Designing a minibinder for S-adenosylmethionine decarboxylase

The target is S-adenosylmethionine decarboxylase from Pseudomonadota.

Target sequence: MKNLAPEVFRQRLLIEGKYEIEVHVETVHQFFDALLSGLEANAAGDAIVNSSIGQGKPENQGIEAFIPLIESGVALYTWELSGFISLIIYTCKAFDENKALKIVEEFFQLSQMEFKSF

Starting binder sequence: GSSSKFLSSLSKEEQRRYVRLMAGLMFAEAYADDDEALAEFLKKFAKENYEEMSEEAKEYFRRHSGPARFFFRN

Here is the predicted structure of the unmutated complex.
Amino acid sequence: MKNLAPEVFRQRLLIEGKYEIEVHVETVHQFFDALLSGLEANAAGDAIVNSSIGQGKPENQGIEAFIPLIESGVALYTWELSGFISLIIYTCKAFDENKALKIVEEFFQLSQMEFKSF
Amino acid sequence: GSSSKFLSSLSKEEQRRYVRLMAGLMFAEAYADDDEALAEFLKKFAKENYEEMSEEAKEYFRRHSGPARFFFRN
Repeated sequence: MKNLAPEVFRQRLLIEGKYEIEVHVETVHQFFDALLSGLEANAAGDAIVNSSIGQGKPENQGIEAFIPLIESGVALYTWELSGFISLIIYTCKAFDENKALKIVEEFFQLSQMEFKSF
Repeated sequence: GSSSKFLSSLSKEEQRRYVRLMAGLMFAEAYADDDEALAEFLKKFAKENYEEMSEEAKEYFRRHSGPARFFFRN
């Protein structure tokens, strides 16, 4: 993939995993607080965290969430019935990826985790 | 600032559209080299959510999306 803006720093990490804890709207708000604190990042505004009925398909029910960072953000989705979480940390400020992985794994008590820097 | 409250001031429907726009672009970029069909679907999905937003929400996106919007233009 061609880097169309090499002068623009960006760091992007996809993390996916299986969790066995209960995840509700307040859980995700707490996660965003823990993640940003651990990465020494600052929110640029309030998080959006909503339950989704998955367009009437129970297998797609879960949380859809986003918290803005300065010209960036963290997007997060859960699939309640499968206990699956997928999130991207997308920043214009460098962060410690191993620390991010540890925070996510420990917070959600992931039994399986995959990740990709892109 | 007043922009820090903008997203939370949107209707629930517009909040969902904004999340889907940003997530669609970010996930499309994540899968661009691994699953081109999925990446193209997610870009189209993001564009559809953008087009349905109010002009105020579109302007917020243009000012605050950062590099993620590069993927949107192509």

Everything said here about structures and binding comes from computational prediction, with nothing measured.

What does M22E+P67L do to the starting binder, whose Met22 rests against the target's Phe66 and whose Pro67 touches the target's Arg10 and Tyr90? Predicted affinity rises, and this design becomes the baseline. Glu22 still meets Phe66, and Leu67 keeps Tyr90. Elsewhere, the binder's Gln15 gains a hydrogen bond to the target's Asn50, and binder Met26 reaches Phe66. The binder may be settling more snugly onto the target's strands, but neither edit can be credited alone.

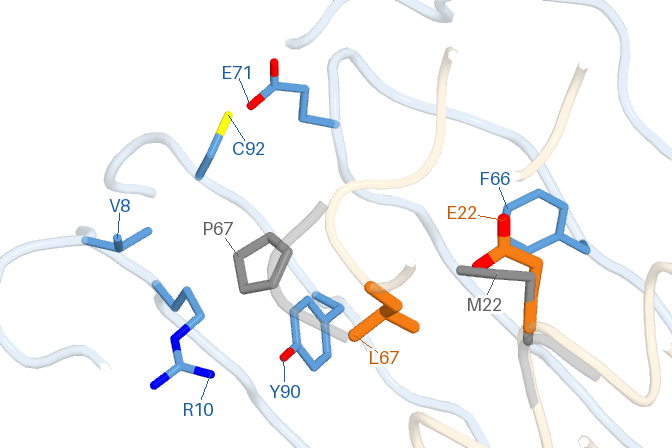
P67L and M22E, with old side chains in gray, new ones in orange, and target residues including Arg10, Phe66 and Tyr90 in blue. In every panel, a dashed line is a polar contact in that particular model; the text counts only contacts that most of the models share.

With the binder's Leu67 lying against the target's Tyr90, what happens when L67K puts a charge there? Computed binding stays about the same, and the baseline keeps leucine. Lysine touches Tyr90 too, probably because the hydrocarbon stretch of its side chain can serve the ring much as leucine does.

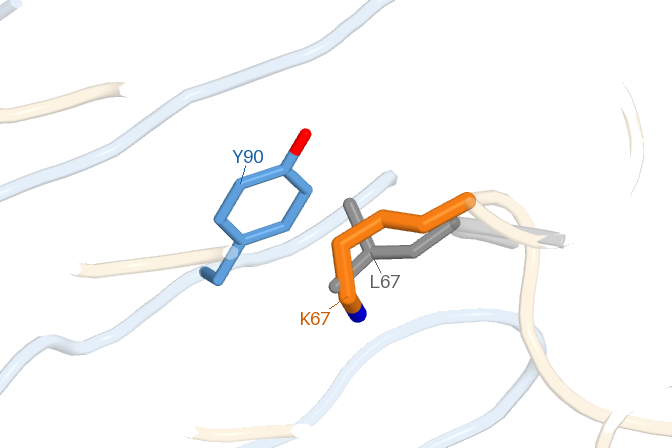
L67K beside the target's Tyr90.

The binder's Tyr18 covers the target's Ile48 and Phe66. How does a different ring, from Y18H, compare? The design ranks lower. Histidine reaches both residues, but it is smaller and more polar, so it probably shields this hydrophobic patch less well. Keeping the same neighbours does not guarantee an equally good fit.

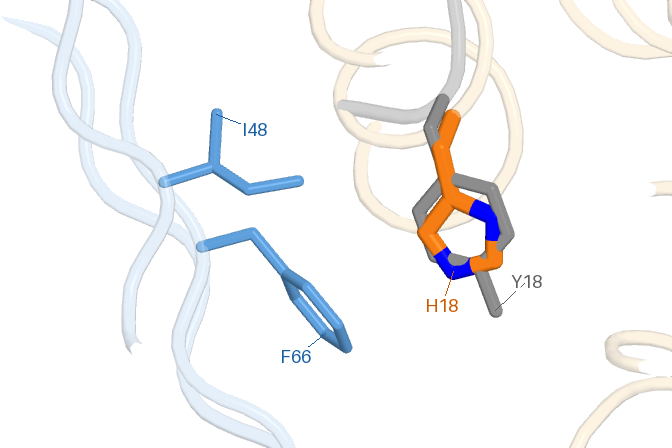
Y18H with the target's Ile48 and Phe66.

What follows from D33N, given that the binder's Asp33 touches the target's Met1 and hydrogen-bonds to its backbone? Predicted affinity is essentially unchanged, so the baseline stands. Asparagine stays against Met1 without the hydrogen bond, suggesting that neither this bond nor the negative charge contributes much.

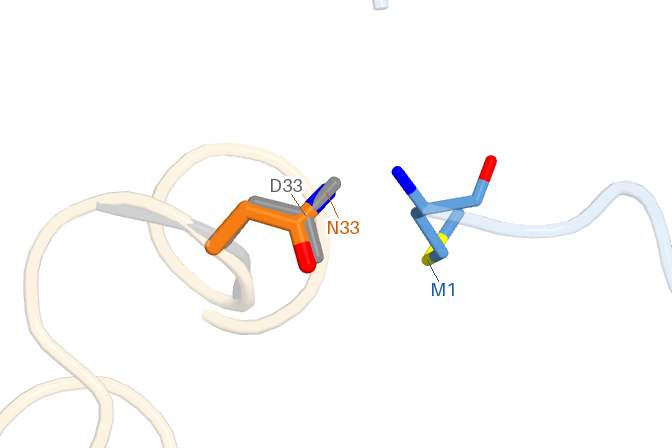
D33N next to the target's Met1.

The binder's Glu22 touches the target's Phe66, while binder Ala30 meets the target's Phe118 and makes a backbone hydrogen bond to its Lys116. How does E22V+A30Y fare? Computed binding goes down. Valine keeps Phe66, and tyrosine contacts the target's Leu14, Lys116 and Phe118, but the hydrogen bond disappears. The binder's Phe27 also leaves the target's Ser86 and Leu87. The large new ring may nudge the helix aside, although losing the glutamate could equally be responsible.

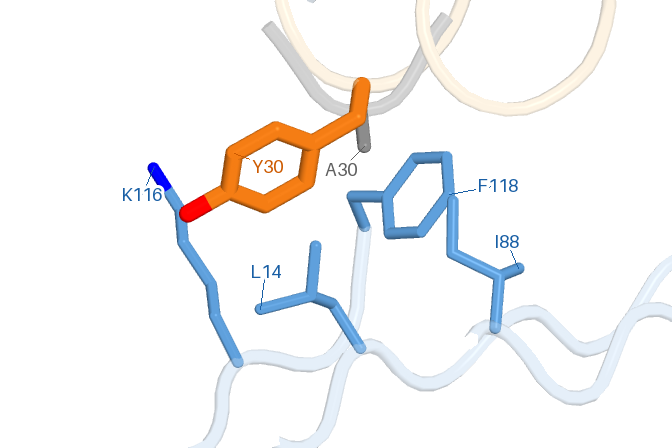
A30Y among the target's Leu14, Ile88, Lys116 and Phe118.

What about V19K+L67E, where the binder's Val19 nestles among the target's Ile48, Glu64, Ala65 and Phe66, and binder Leu67 meets target Tyr90? The pair is predicted to diminish binding. Lys19 keeps its neighbours, adding a salt bridge to Glu64 and a hydrogen bond to the target's Asn50, but Glu67 finds no lasting partner. Hydrogen bonds from the binder's Ser4 and Gln15 are also lost. The new polar links may not repay the cost of partly burying a charge, or of giving up Tyr90.

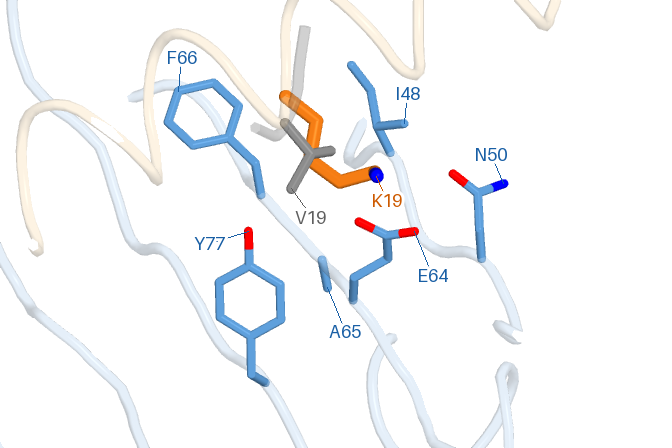
V19K with the target's Ile48, Asn50, Glu64, Ala65, Phe66 and Tyr77.

The binder's Tyr31 hydrogen-bonds to the target's Glu16, and binder Phe70 leans on the target's Ala5 and Arg10. What does replacing both rings through Y31D+F70I do? The design ranks about level with the baseline and is not adopted. Asp31 has no consistent contact, and Ile70 only grazes the target's Arg10 and Tyr90, so the original contacts seem to be of minor importance.

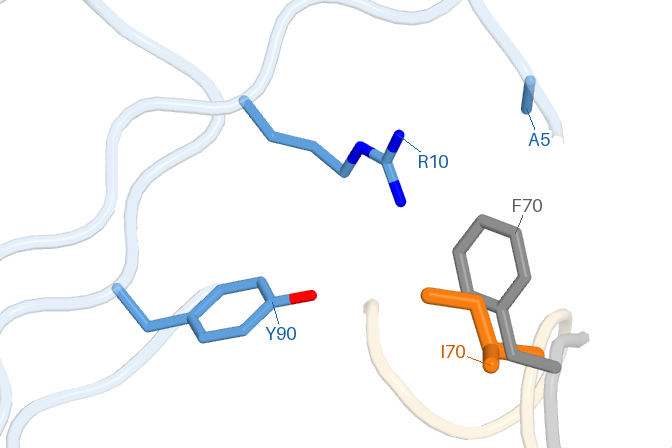
F70I near the target's Ala5, Arg10 and Tyr90.

How does the binder respond to E22P+Y60F, when its Glu22 contacts the target's Phe66 and its Tyr60 just brushes the target's Pro68? Predicted affinity falls sharply. Pro22 still touches Phe66, Phe60 makes no stable contact, and the binder's first helix rearranges its hold on the target's Asp46 and loses Pro68. Proline is the likelier cause: it lacks the backbone amide hydrogen that a helix relies on, and here it sits midway along the binder's second helix, which forms most of the interface.

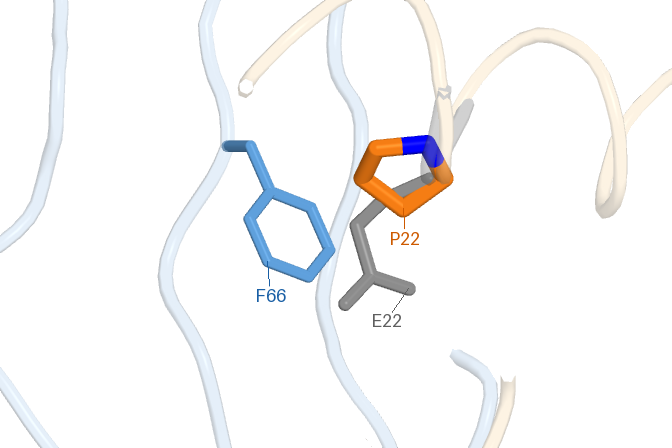
E22P beside the target's Phe66.

The binder's Arg20 forms a salt bridge with the target's Glu64, and binder Ala32 touches target Met1. Where does R20M+A32N leave the design? Computed binding hardly moves, and the baseline is retained. Met20 lies against the target's Tyr77, while Asn32 has no regular partner. The new nonpolar contact may offset the lost salt bridge, or the bridge may be worth little to begin with.

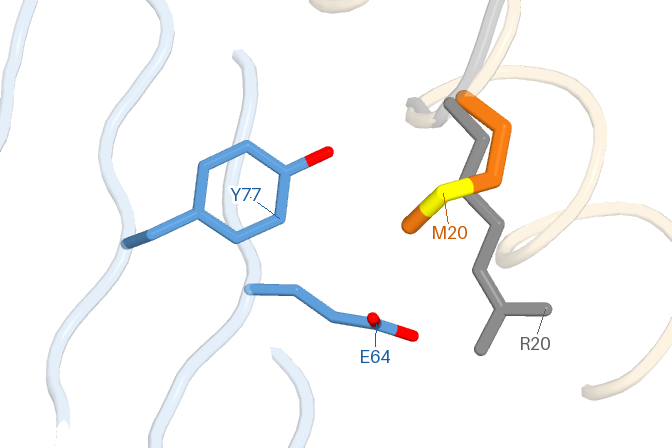
R20M with the target's Glu64 and Tyr77.

The binder's Gln15 touches the target's Ile48 and hydrogen-bonds to its Asn50, while binder Met26 reaches among the target's Phe66, Gly73, Ile88 and Tyr90. What comes of Q15W+M26V? The design ranks far lower. The binder can no longer be placed reliably on the target, so there are no new contacts to interpret. Tryptophan may be too bulky, or valine too short to fill methionine's space, and the two effects cannot be separated.

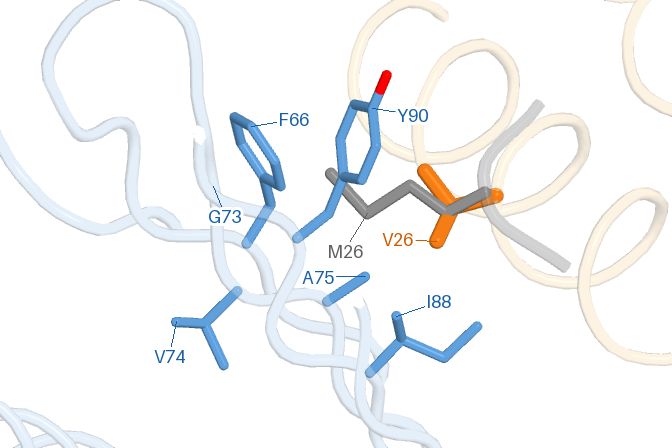
M26V and target residues including Phe66, Gly73, Ile88 and Tyr90.

What happens with R20Y+A30L, given that binder Arg20 pairs with target Glu64 and binder Ala30 engages the target's Lys116 and Phe118? Predicted affinity holds roughly steady, and neither edit is kept. Tyr20 hydrogen-bonds to Glu64, while the binder's Arg16 loses its salt bridge there. Leu30 gives up alanine's backbone hydrogen bond but touches the target's Leu14, Lys116 and Phe118. Gains and losses may cancel, and position 30 apparently has room for more than a methyl group.

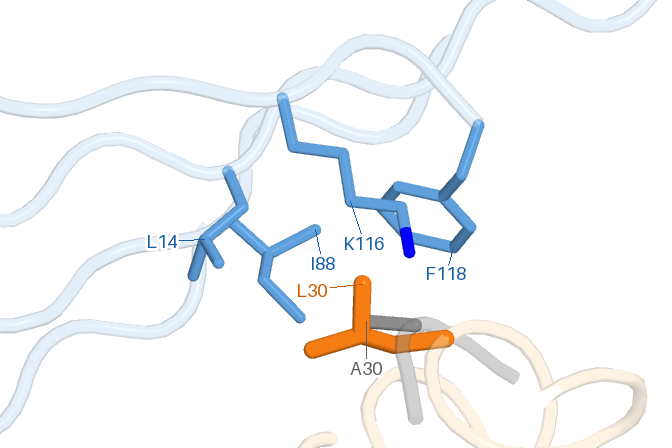
A30L among the target's Leu14, Ile88, Lys116 and Phe118.

The binder's Phe6 only skims the target's Asp46, as binder Gly66 does the target's Glu71 and Ser72. What is the effect of F6H+G66N? Computed binding goes down. His6 makes no persistent contact, Asn66 meets the target's Glu71 and Cys92, and the backbone hydrogen bond from binder Ser4 to Asp46 is lost. The edits may disturb the binder's own shape, though the contacts do not show which is responsible.

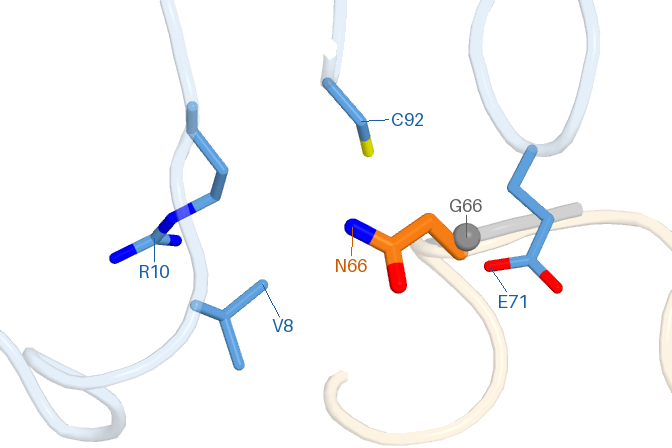
G66N near the target's Val8, Arg10, Glu71 and Cys92.

The binder's Leu7 sits against the target's Ile48, Phe66 and Pro68, with a backbone hydrogen bond to its Asp46, and binder Ala23 faces target Tyr77. How do the larger side chains of L7F+A23L fare? They are predicted to diminish binding greatly. Leu23 adds contacts with the target's Phe66 and Ala75, but Phe7 loses Phe66, and the binder's Ser4, Phe7 and Ser8 all lack the former hydrogen bonds to Asp46. Extra bulk at either site may lever the first helix away.

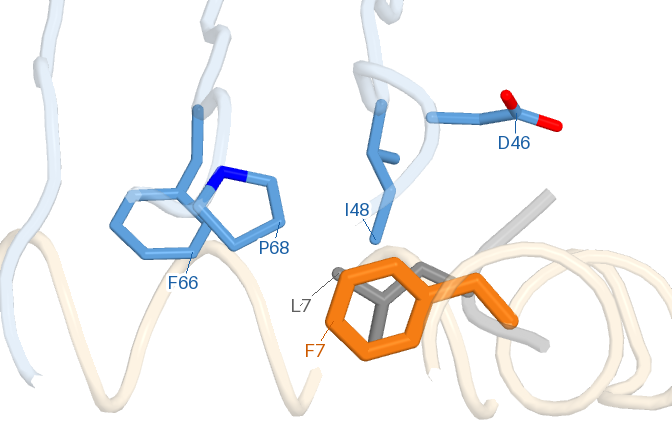
L7F with the target's Asp46, Ile48, Phe66 and Pro68.

The binder's Glu29 forms a salt bridge with the target's Arg12, hydrogen-bonds to its Tyr90 and touches its Met1 and Phe118. What does E29I change? The ranking is much the same, so glutamate stays in the baseline. Isoleucine keeps only Met1 and Phe118. Polar groups must shed water to pair up, which may explain why these links bring little net benefit.

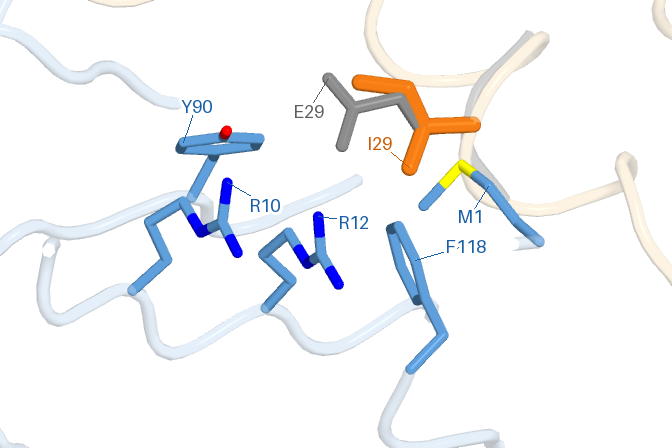
E29I and the target's Met1, Arg10, Arg12, Tyr90 and Phe118.

How does E22A+F27R compare, when binder Glu22 touches target Phe66 and binder Phe27 lies across the target's Leu14, Tyr77, Ser86, Leu87 and Ile88? Predicted affinity falls. Ala22 remains on Phe66. Arg27 keeps Tyr77 and Ile88 and hydrogen-bonds to Ser86, but loses both leucines. A charged group probably suits this largely nonpolar patch less well than a phenyl ring, though the edit at position 22 may contribute.

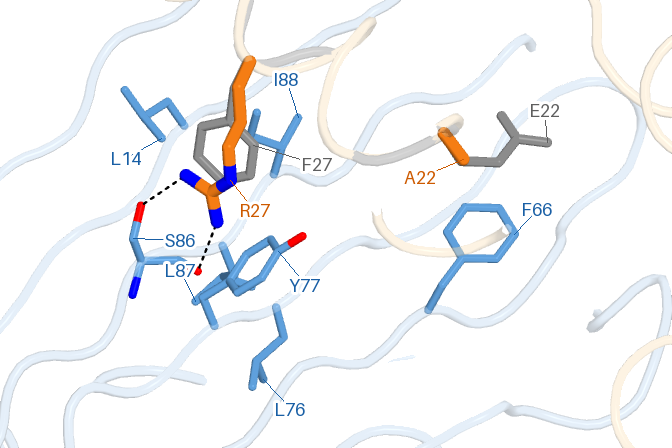
F27R and E22A with target residues including Leu14, Phe66, Tyr77, Ser86 and Ile88.

The binder's Arg16 and Arg20 both form salt bridges with the target's Glu64. What if R16K+R20M replaces them together? Computed binding is about unchanged, and the baseline keeps its arginines. Lys16 scarcely reaches Glu64, and Met20 turns to the target's Tyr77. This agrees with the earlier designs that edit position 20: charge pairing with Glu64 appears replaceable.

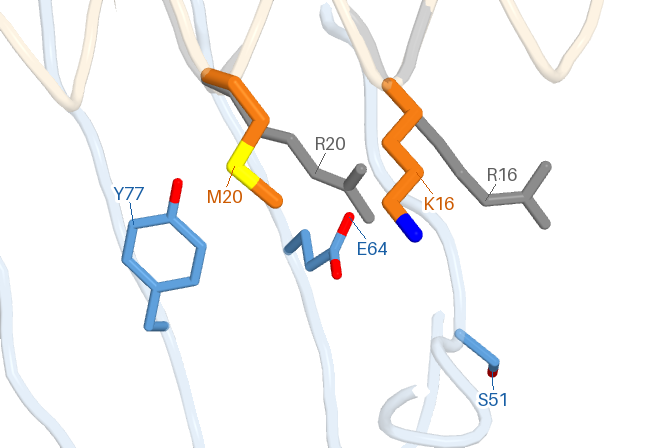
R20M and R16K near the target's Ser51, Glu64 and Tyr77.

What results from K5H+E22L, with binder Lys5 only just reaching target Asp46 and binder Glu22 resting on target Phe66? This design ranks lower. His5 gains a hydrogen bond to Asp46 and Leu22 stays against Phe66, so the contacts do not explain the drop. Leucine would seem a natural partner for an aromatic ring, yet once again a design without Glu22 falls behind.

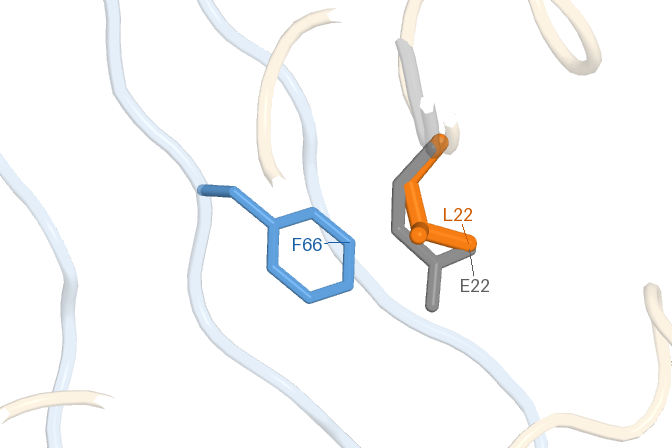
E22L beside the target's Phe66.

The binder's Val19 is surrounded by the target's Ile48, Glu64, Ala65 and Phe66. What does the extra carbon of V19I do? It is predicted to boost binding, and this design becomes the baseline. Isoleucine touches the same residues, so it probably fills the space among them more completely, without the charge that lysine brings to this site.

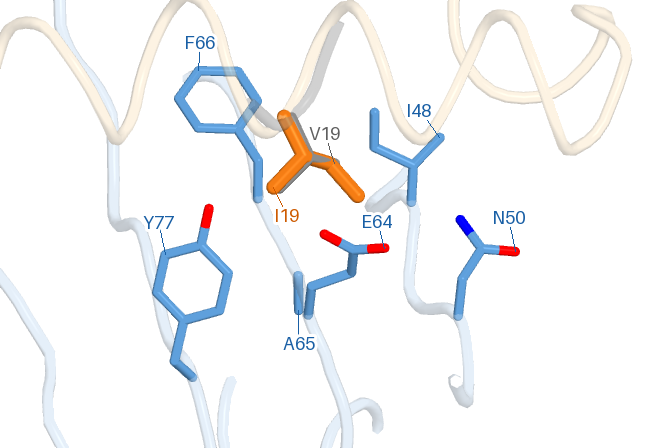
V19I with the target's Ile48, Asn50, Glu64, Ala65, Phe66 and Tyr77.

In this baseline, binder Glu22 still meets target Phe66, and binder Ala30 still engages the target's Lys116 and Phe118. How does E22R+A30Q fare? Computed binding goes down steeply. Arg22 keeps Phe66, while Gln30 touches the target's Leu14, Ile88 and Phe118 but lacks the backbone hydrogen bond to Lys116. The binder's Glu29 also loses a salt bridge with the target's Arg10. Since the Leu30 design tolerates losing that hydrogen bond, likelier causes are the charge reversal at position 22 or a polar amide among nonpolar neighbours.

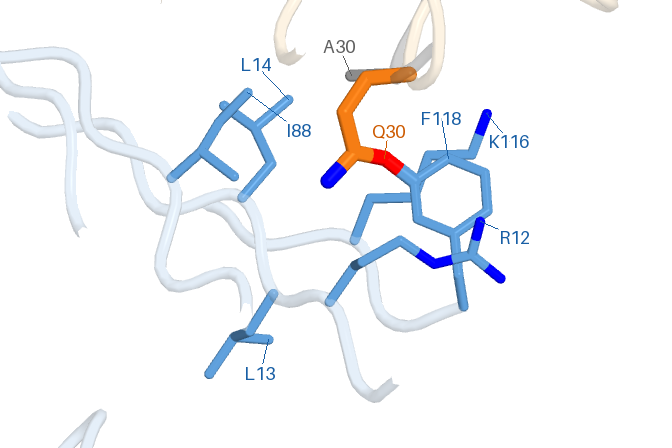
A30Q and target residues including Leu14, Ile88, Lys116 and Phe118.

The best design overall carries V19I+M22E+P67L. It ranks far higher than the starting binder, and its interface is predicted with confidence.

Final binder sequence: GSSSKFLSSLSKEEQRRYIRLEAGLMFAEAYADDDEALAEFLKKFAKENYEEMSEEAKEYFRRHSGLARFFFRN

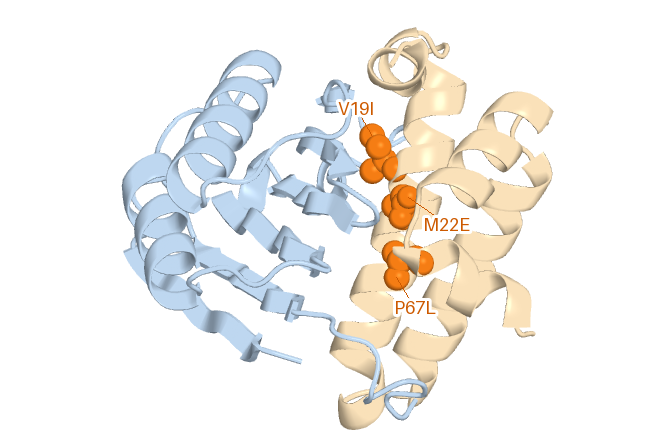
The final complex, with the target in pale blue, the binder in pale orange and the side chains that differ from the start as orange spheres.

Against this target, the predictions favor a helix that lays closely fitting nonpolar side chains across the strands. The clearest evidence comes from single edits facing the target's Ile48 and Phe66, where isoleucine outranks valine at binder position 19 and tyrosine outranks histidine at position 18. Paired edits suggest keeping the binder's long Met26 and aromatic Phe27 over the patch around target Ile88, along with binder Leu7, Gln15 and the small Ala23, and preserving the first helix's hydrogen bonds to target Asp46.

Glutamate is the favored choice at binder position 22, since every design that replaces it ranks lower, although always alongside another edit. At binder position 67, either leucine or lysine can lie against target Tyr90. The binder's polar contacts at positions 16, 20, 29, 31 and 33 appear more forgiving. With the caution that paired edits share the blame, the predictions argue against proline within the main helix, extra bulk at binder positions 7 and 23, and charged or polar side chains at 19, 27 and 30, even where these add a hydrogen bond or salt bridge.